The target is the regulatory protein MarR from Cellulosilyticum.

Target sequence: MMNEKDKQGYIFGQLFILANRLQYLGDQFDEQISLKQWGLLAALSKFEGGSASIGQAATFLGSSGQNVKKMAVILERKGFITIHTDEKDSRSVKLTLTEKAIEHAKSREEREGYFLEKLFQGMDENLLEVICVGLKQLEENIKQMEEDEMK

Starting binder sequence: SINERVKELRKGSPFIRAFVIAAFFNYKRLLDQAKSKKDDSEENKARIKELEELIAEYKDDDFIKQYF

Here is the predicted structure of the unmutated complex.
């Protein structure tokens, strides 16, 4: 029996709590690759040859180049990407998916499907749509608040 | 080939797909932001072009087509 203000407070608080809990669950999903590191693999998958600059990956992730570089070093050590520089431009760093990364991703596709199925269990198509609409509206409102703060 | 395997990865991996979808909407938000500026600098024009190209790379991803 929550009124409108209680619903708003619940949603506001749960955005922070659920994000943290999902990060933890995703990190436990695979001992080799954290959820954020998987995001870097996703970034590379959108570029030709599975290869992108640090800047391109950072833009994709909404993250800093420094954070991308940190993740890249870890993933290269584990054999999931290669890091290489252009001989003619040592500032040009490229990150490239390896066959190992592609095979690893393929091997866990069904587990990923089950994870998402469990996460959204009990949510029909109409409920999912309402949630998507609500999240889009929150994003627009936050954008407006950010613009107001820049005044 | 790597190109074929990478395309397969985007279509088959639910987690990869989730990140790819999130990035698409982030690119659209950044593009709207860059276009709404009253900034005719070459820097901002290059930003807009870069974002438009990133968004266009999704045209053949069936799971995202309806959001163009």
């Amino acid at each position: 029996m929550m009124n409108e203000k209680d619903k708003q407070g619940y949603i506001f608080g749960q955005l922070f709590i659920l994000a943290n809990r999902l990060q933890y669950l995703g990190d436990q999903f695979d001992e080799q690759i954290s959820l954020k590191q998987w995001g870097l693999l996703a970034a590379l998958s959108k570029f030709e040859g599975g290869s992108a600059s640090i800047g391109q990956a950072a833009t994709f992730l909404g993250s800093s180049g420094q954070n991308v570089k940190k993740m890249a070093v870890i993933l290269e050590r584990k054999g999931f990407i290669t890091i290489h520089t252009d001989e003619k431009d040592s500032r040009s760093v490229k990150l490239t998916l390896t066959e190992k990364a592609i095979e690893h991703a393929k091997s866990r596709e069904e587990r990923e499907g089950y994870f998402l199925e469990k996460l959204f269990q009990g949510m029909d198509e109409n409920l999912l749509e309402v949630i998507c609409v609500g999240l889009k509206q929150l994003e627009e409102n936050i954008k407006q608040m950010e613009e107001d703060e820049m005044k | 080939s790597i190109n074929e395997r990478v395309k397969e990865l985007r279509k088959g991996s639910p987690f990869i797909r989730a990140f790819v979808i999130a990035a698409f909407f982030n690119y659209k938000r950044l593009l709207d932001q860059a276009k709404s500026k009253k900034d005719d600098s070459e820097e901002n024009k290059a930003r807009i072009k870069e974002l438009e190209e990133l968004i266009a790379e999704y045209k053949d991803d069936d799971f995202i087509k309806q959001y163009f």

All structures and effects on binding described here come from computation, not from experiments.

Q: Binder F19, in helix 2, rests against target L35, G39, A42 and F60. What does F19M do?

A: It is predicted to weaken binding. M19 keeps only G39 and A42, and binder V20 and Y27 lose target F60 and T59, respectively. A flexible methionine probably fills this hydrophobic patch less well than a ring.

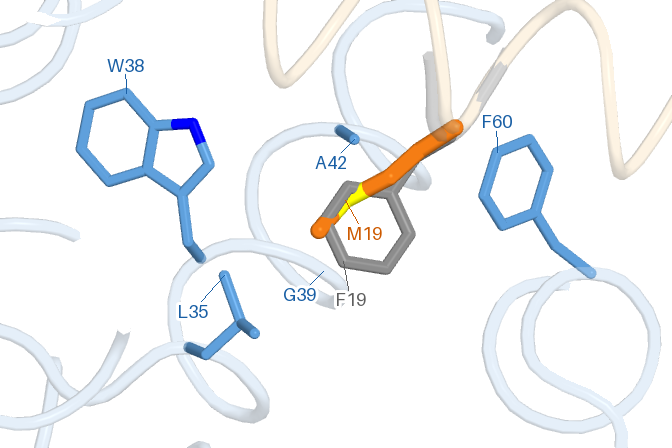
F19M near target L35, G39, A42 and F60, with the old side chain gray, the new one orange and target residues blue. These views use one predicted model apiece and draw its polar contacts as dashes; the discussion ignores those that don't recur across predictions.

Q: Binder A23, in helix 2, touches target F60. How does A23W fare?

A: Computed binding goes down. W23 reaches target A42, A43, F60 and L61, but binder F19 loses F60 and binder V20 loses target K46. The bulky indole may displace its neighbors.

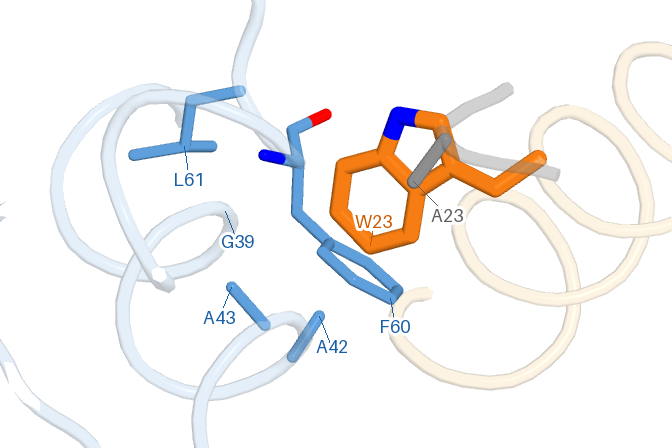
A23W with target A42, A43, F60 and L61.

Q: Binder L9 (helix 1) touches target A105, F19 sits in its hydrophobic patch, Y27 (helix 2) meets target T59 and F60, and Y67 (helix 4) grazes target K136. What follows from combining L9K, F19W, Y27F and Y67K?

A: The modelled interaction gets much weaker. K9 adds target I102, W19 trades target F60 for L61, F27 keeps its partners, and K67 forms a salt bridge with target E129. Binder F15 loses target L35, perhaps through crowding by W19, but no single mutation can be blamed.

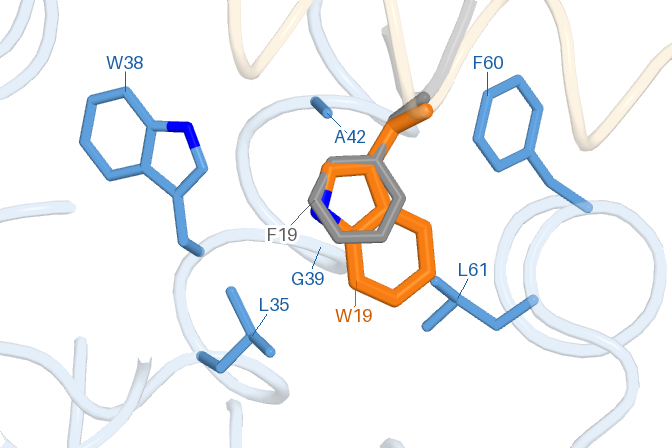
F19W with target L35, A42, F60 and L61.

Q: Binder F15, in helix 2, nestles among target F29, L35, W38, E112, F115 and L116, and its backbone hydrogen-bonds to E112. What is the effect of F15Y?

A: The variant is far inferior by the score and cannot be placed reliably on the target. This largely nonpolar pocket may offer neither room nor a partner for the added hydroxyl.

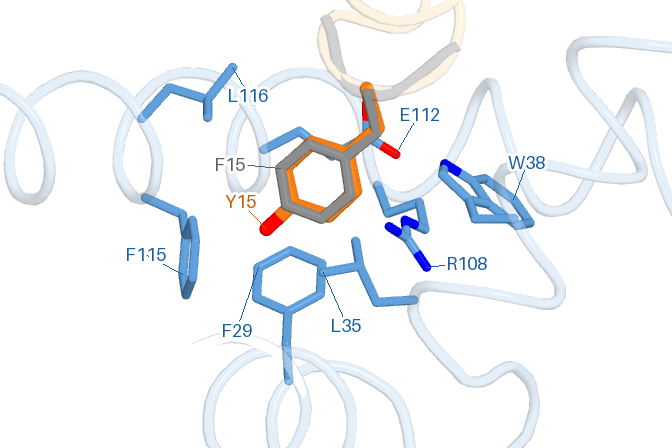
F15Y with target F29, L35, W38, F115 and L116.

Q: Binder R47, in helix 3, only brushes target T59. Does reversing its charge with R47E matter?

A: Computed binding hardly moves, and the baseline stays. E47 has no lasting target contact, suggesting a peripheral position. Binder F19 loses target L35 and F60 here too, so those losses alone cannot explain the F19M result.

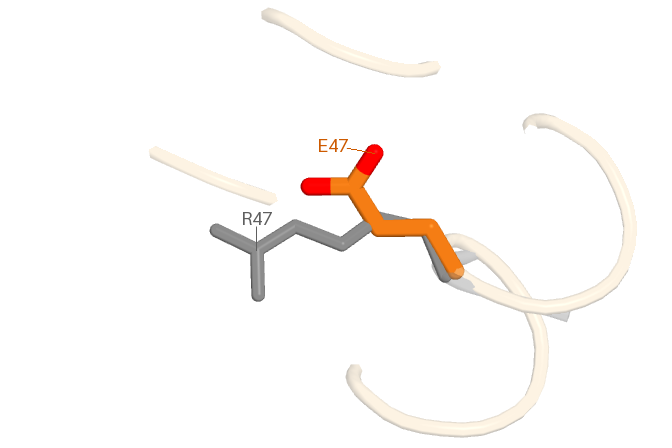
R47E, with the old binder laid onto the new pose.

Q: Binder F25, in helix 2, lightly touches target K136. What about F25W?

A: It ranks about level and is not kept. W25 also just skims K136, so the larger ring probably finds little extra surface, although binder F19 gains target W38.

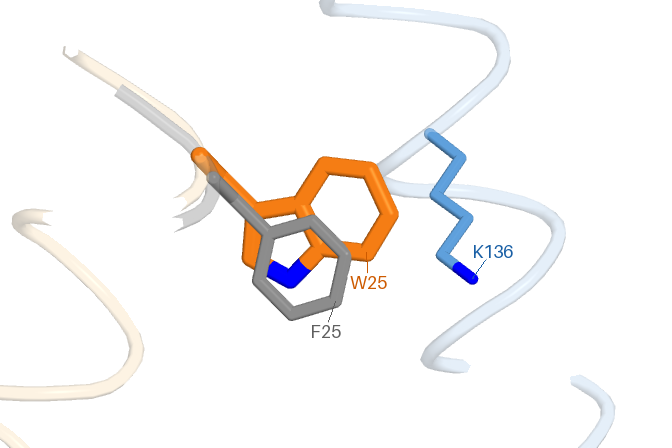
F25W beside target K136.

Q: In helix 1, binder I2 touches target G49, while R5 pairs with target E99 and E103, leans on I102 and lies near K106. Binder F15 fills its pocket, and Y58 (helix 3) meets target K46. How do I2V, R5W, F15H and Y58V fare together?

A: They are predicted to weaken binding greatly, and no dependable bound arrangement emerges. A polar histidine in the pocket would echo F15Y, but losing the R5 salt bridges or the other side chains could also contribute.

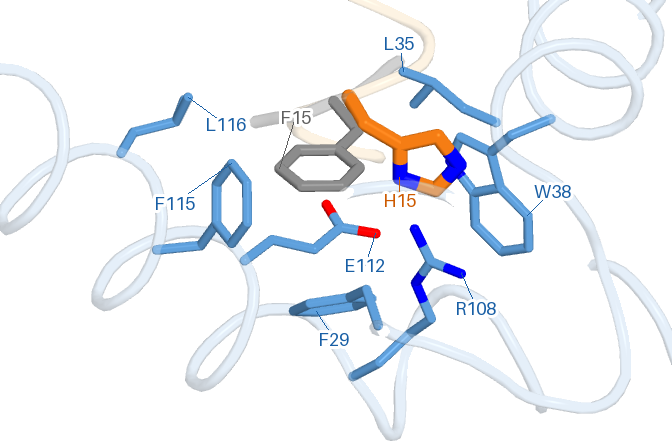
F15H, laid onto the earlier design's pose, among target F29, W38, F115 and L116.

Q: Binder N26, in helix 2, grazes target T59. What happens with N26H?

A: The modelled interaction is essentially unchanged, so N26 stays. H26 hydrogen-bonds to target E139 while binder V20 loses target F60, and the two effects may cancel.

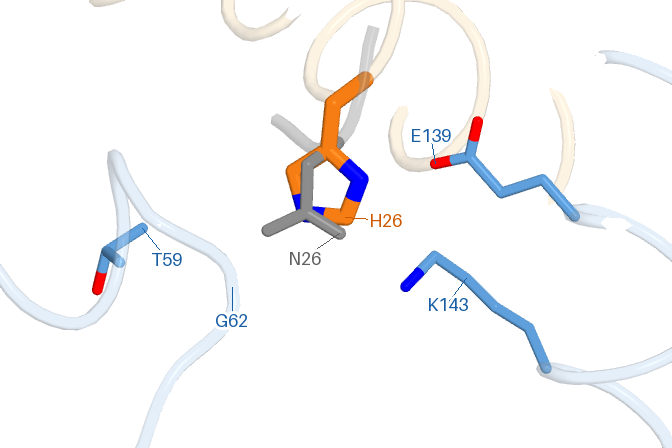
N26H with target T59 and E139.

Q: Binder L9 lies against target A105. How does L9F rank?

A: It ranks lower, even though F9 reaches target W38, L41, S45, L97, A101 and I102 as well as A105. The contacts do not explain the drop, though the ring may fit too tightly.

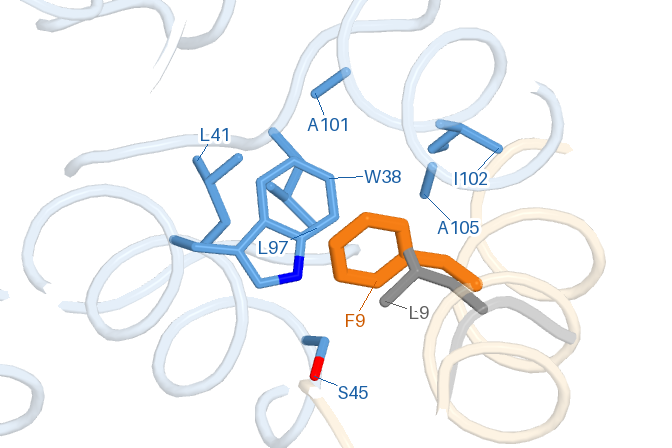
L9F with target W38, L41, L97, I102 and A105.

Q: Binder E57, in helix 3, hydrogen-bonds through its backbone to target K46. What does E57S change?

A: Computed binding goes up, and this variant becomes the baseline. S57 keeps the backbone bond and adds a side-chain hydrogen bond to K46. The short serine probably places its oxygen better for this lysine than glutamate does.

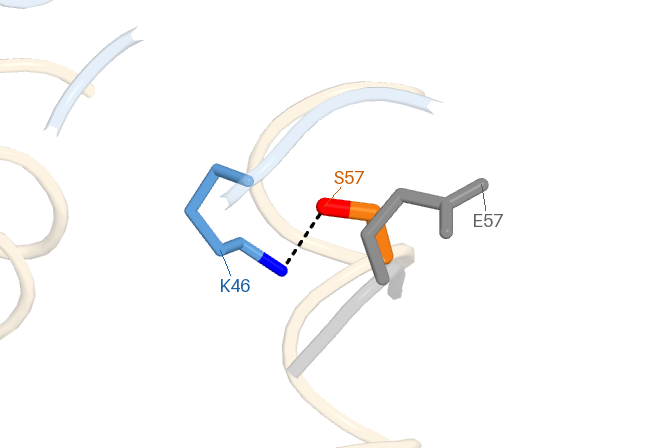
E57S beside target K46.

Q: Binder V6, in helix 1, touches target S45. What is the result of V6L?

A: The mutation is predicted to strengthen binding and joins E57S in the baseline. L6 reaches target I102, and binder N3 settles against target E48. Leucine's extra length likely bridges a gap to nonpolar surface.

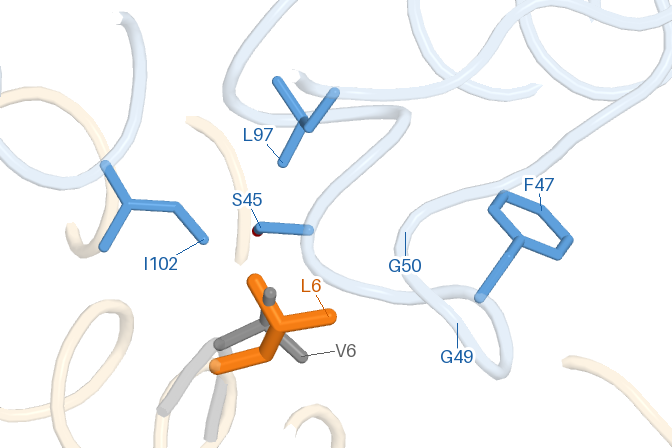
V6L with target S45, L97 and I102.

Q: Binder R10, in helix 1, hydrogen-bonds to the backbone of target S45 and lies along both S45 and the like-charged K46. How does R10M compare?

A: It is about equal by the score, and R10 remains. M10 touches only K46, and contacts shift elsewhere. Relief from charge repulsion may offset the lost hydrogen bond.

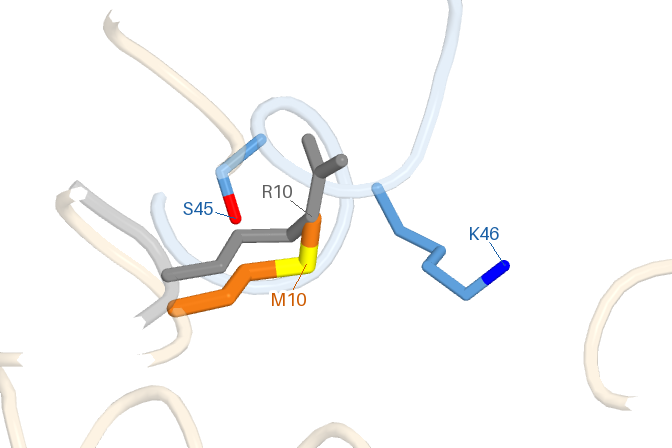
R10M with target S45 and K46.

Q: Binder L9 now touches target I102 and A105, and F19 covers target L35, W38, G39, A42 and F60. Binder D32 (helix 2) skims target K143, and D61 (a loop) forms a salt bridge with target K46. What do L9Q, F19V, D32N and D61E do jointly?

A: Computed binding goes down sharply. Q9 and N32 make only glancing contacts, V19 holds just G39 and A42, and E61 preserves the salt bridge. Lost hydrophobic packing at positions 9 and 19 is a plausible cause, though the variant isolates neither.

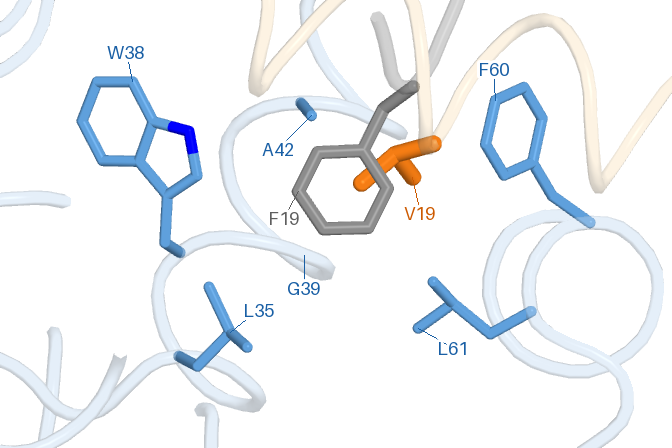
F19V with target L35, W38, G39, A42 and F60.

Q: Binder K37 (helix 2) brushes target M150 and Y58 rests on target K46, while binder K45 (helix 3) and Y67 have no stable target contact. What comes of K37L, K45Q, Y58H and Y67F?

A: The modelled interaction gets stronger, and all four enter the baseline. Their own contacts are much as before and do not explain the gain. Elsewhere, binder P14 trades target E109 and G113 for L116, N26 bonds to the backbone of target T59, D32 leans on target K143, and R29 loses its packing against target E139. The binder may have reseated, but no one mutation earns the credit.

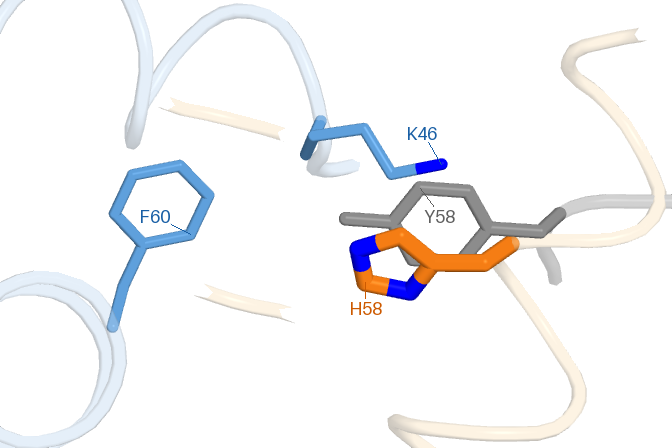
Y58H with target K46 and F60.

Q: Binder R10 engages target S45 and K46, I16 (helix 2) touches target W38 and A42, Y27 meets target T59 and F60, and D32 now forms a salt bridge with target K143. Where does a variant with R10I, I16M, Y27G and D32H rank?

A: It ranks lower than the baseline. I10 lacks the hydrogen bond to S45, M16 adds target L41, G27 loses touch with the target, and H32 swaps the salt bridge for a hydrogen bond to target E147. Any of the losses could matter, and glycine may also loosen the helix.

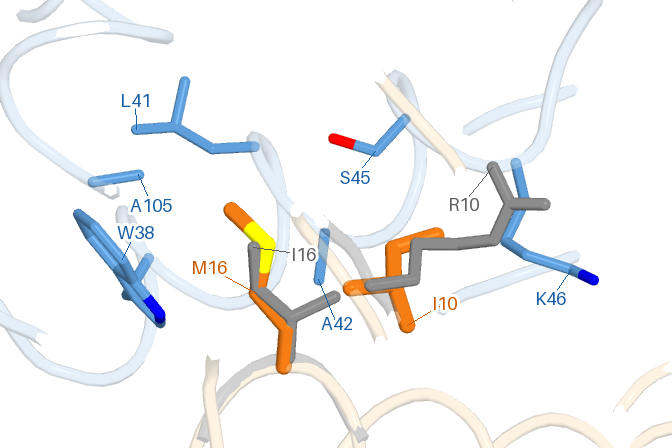
I16M and R10I with target W38, L41, A42, S45 and K46.

Q: Binder L54, in helix 3, sits against target F47. What does L54M do?

A: Predicted binding holds steady, so L54 is retained. M54 also meets F47, suggesting that either nonpolar side chain serves.

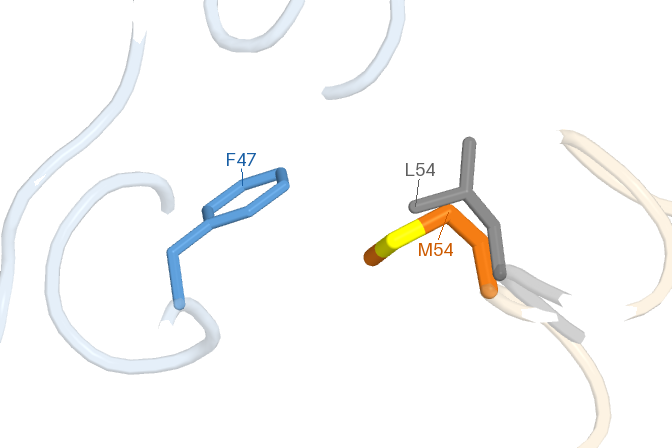
L54M beside target F47.

The best design carries V6L, K37L, K45Q, E57S, Y58H and Y67F. It ranks far higher than the start, and its interface is modelled with confidence.

Final binder sequence: SINERLKELRKGSPFIRAFVIAAFFNYKRLLDQAKSLKDDSEENQARIKELEELIASHKDDDFIKQFF

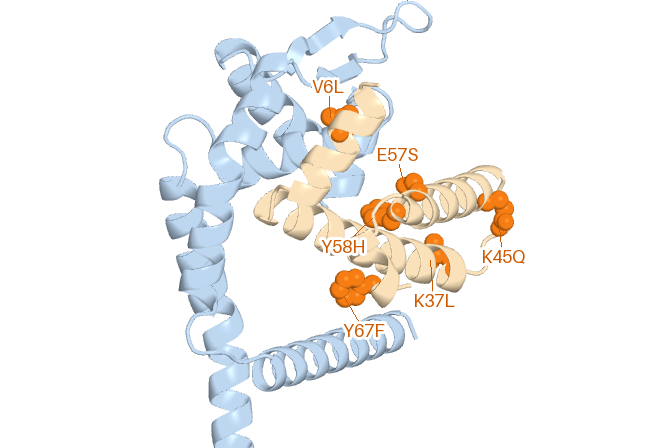
The final complex, with the target pale blue, the binder pale orange and the mutated side chains as orange spheres.

The predictions favor a hydrophobic anchor on binder helix 2: phenylalanine at 15 in the pocket lined by target F29, L35, W38, F115 and L116, and phenylalanine at 19 spanning target L35 to F60. Binder I16, a small A23 and an aromatic residue at 27 complete that face. On helix 1, they favor leucines at 6 and 9 near target I102, alongside the R5 salt bridges to target E99 and E103. Around target K46, serine is preferred to glutamate at 57, although only its backbone bond persists in the final model, and binder D61 supplies a negative charge.

They argue against polar rings at 15, replacing F19, and bulky aromatics at 9 or 23, even where these touch more of the target. Positions 10, 25, 26, 47 and 54 each tolerate the single mutation tried, with no predicted gain.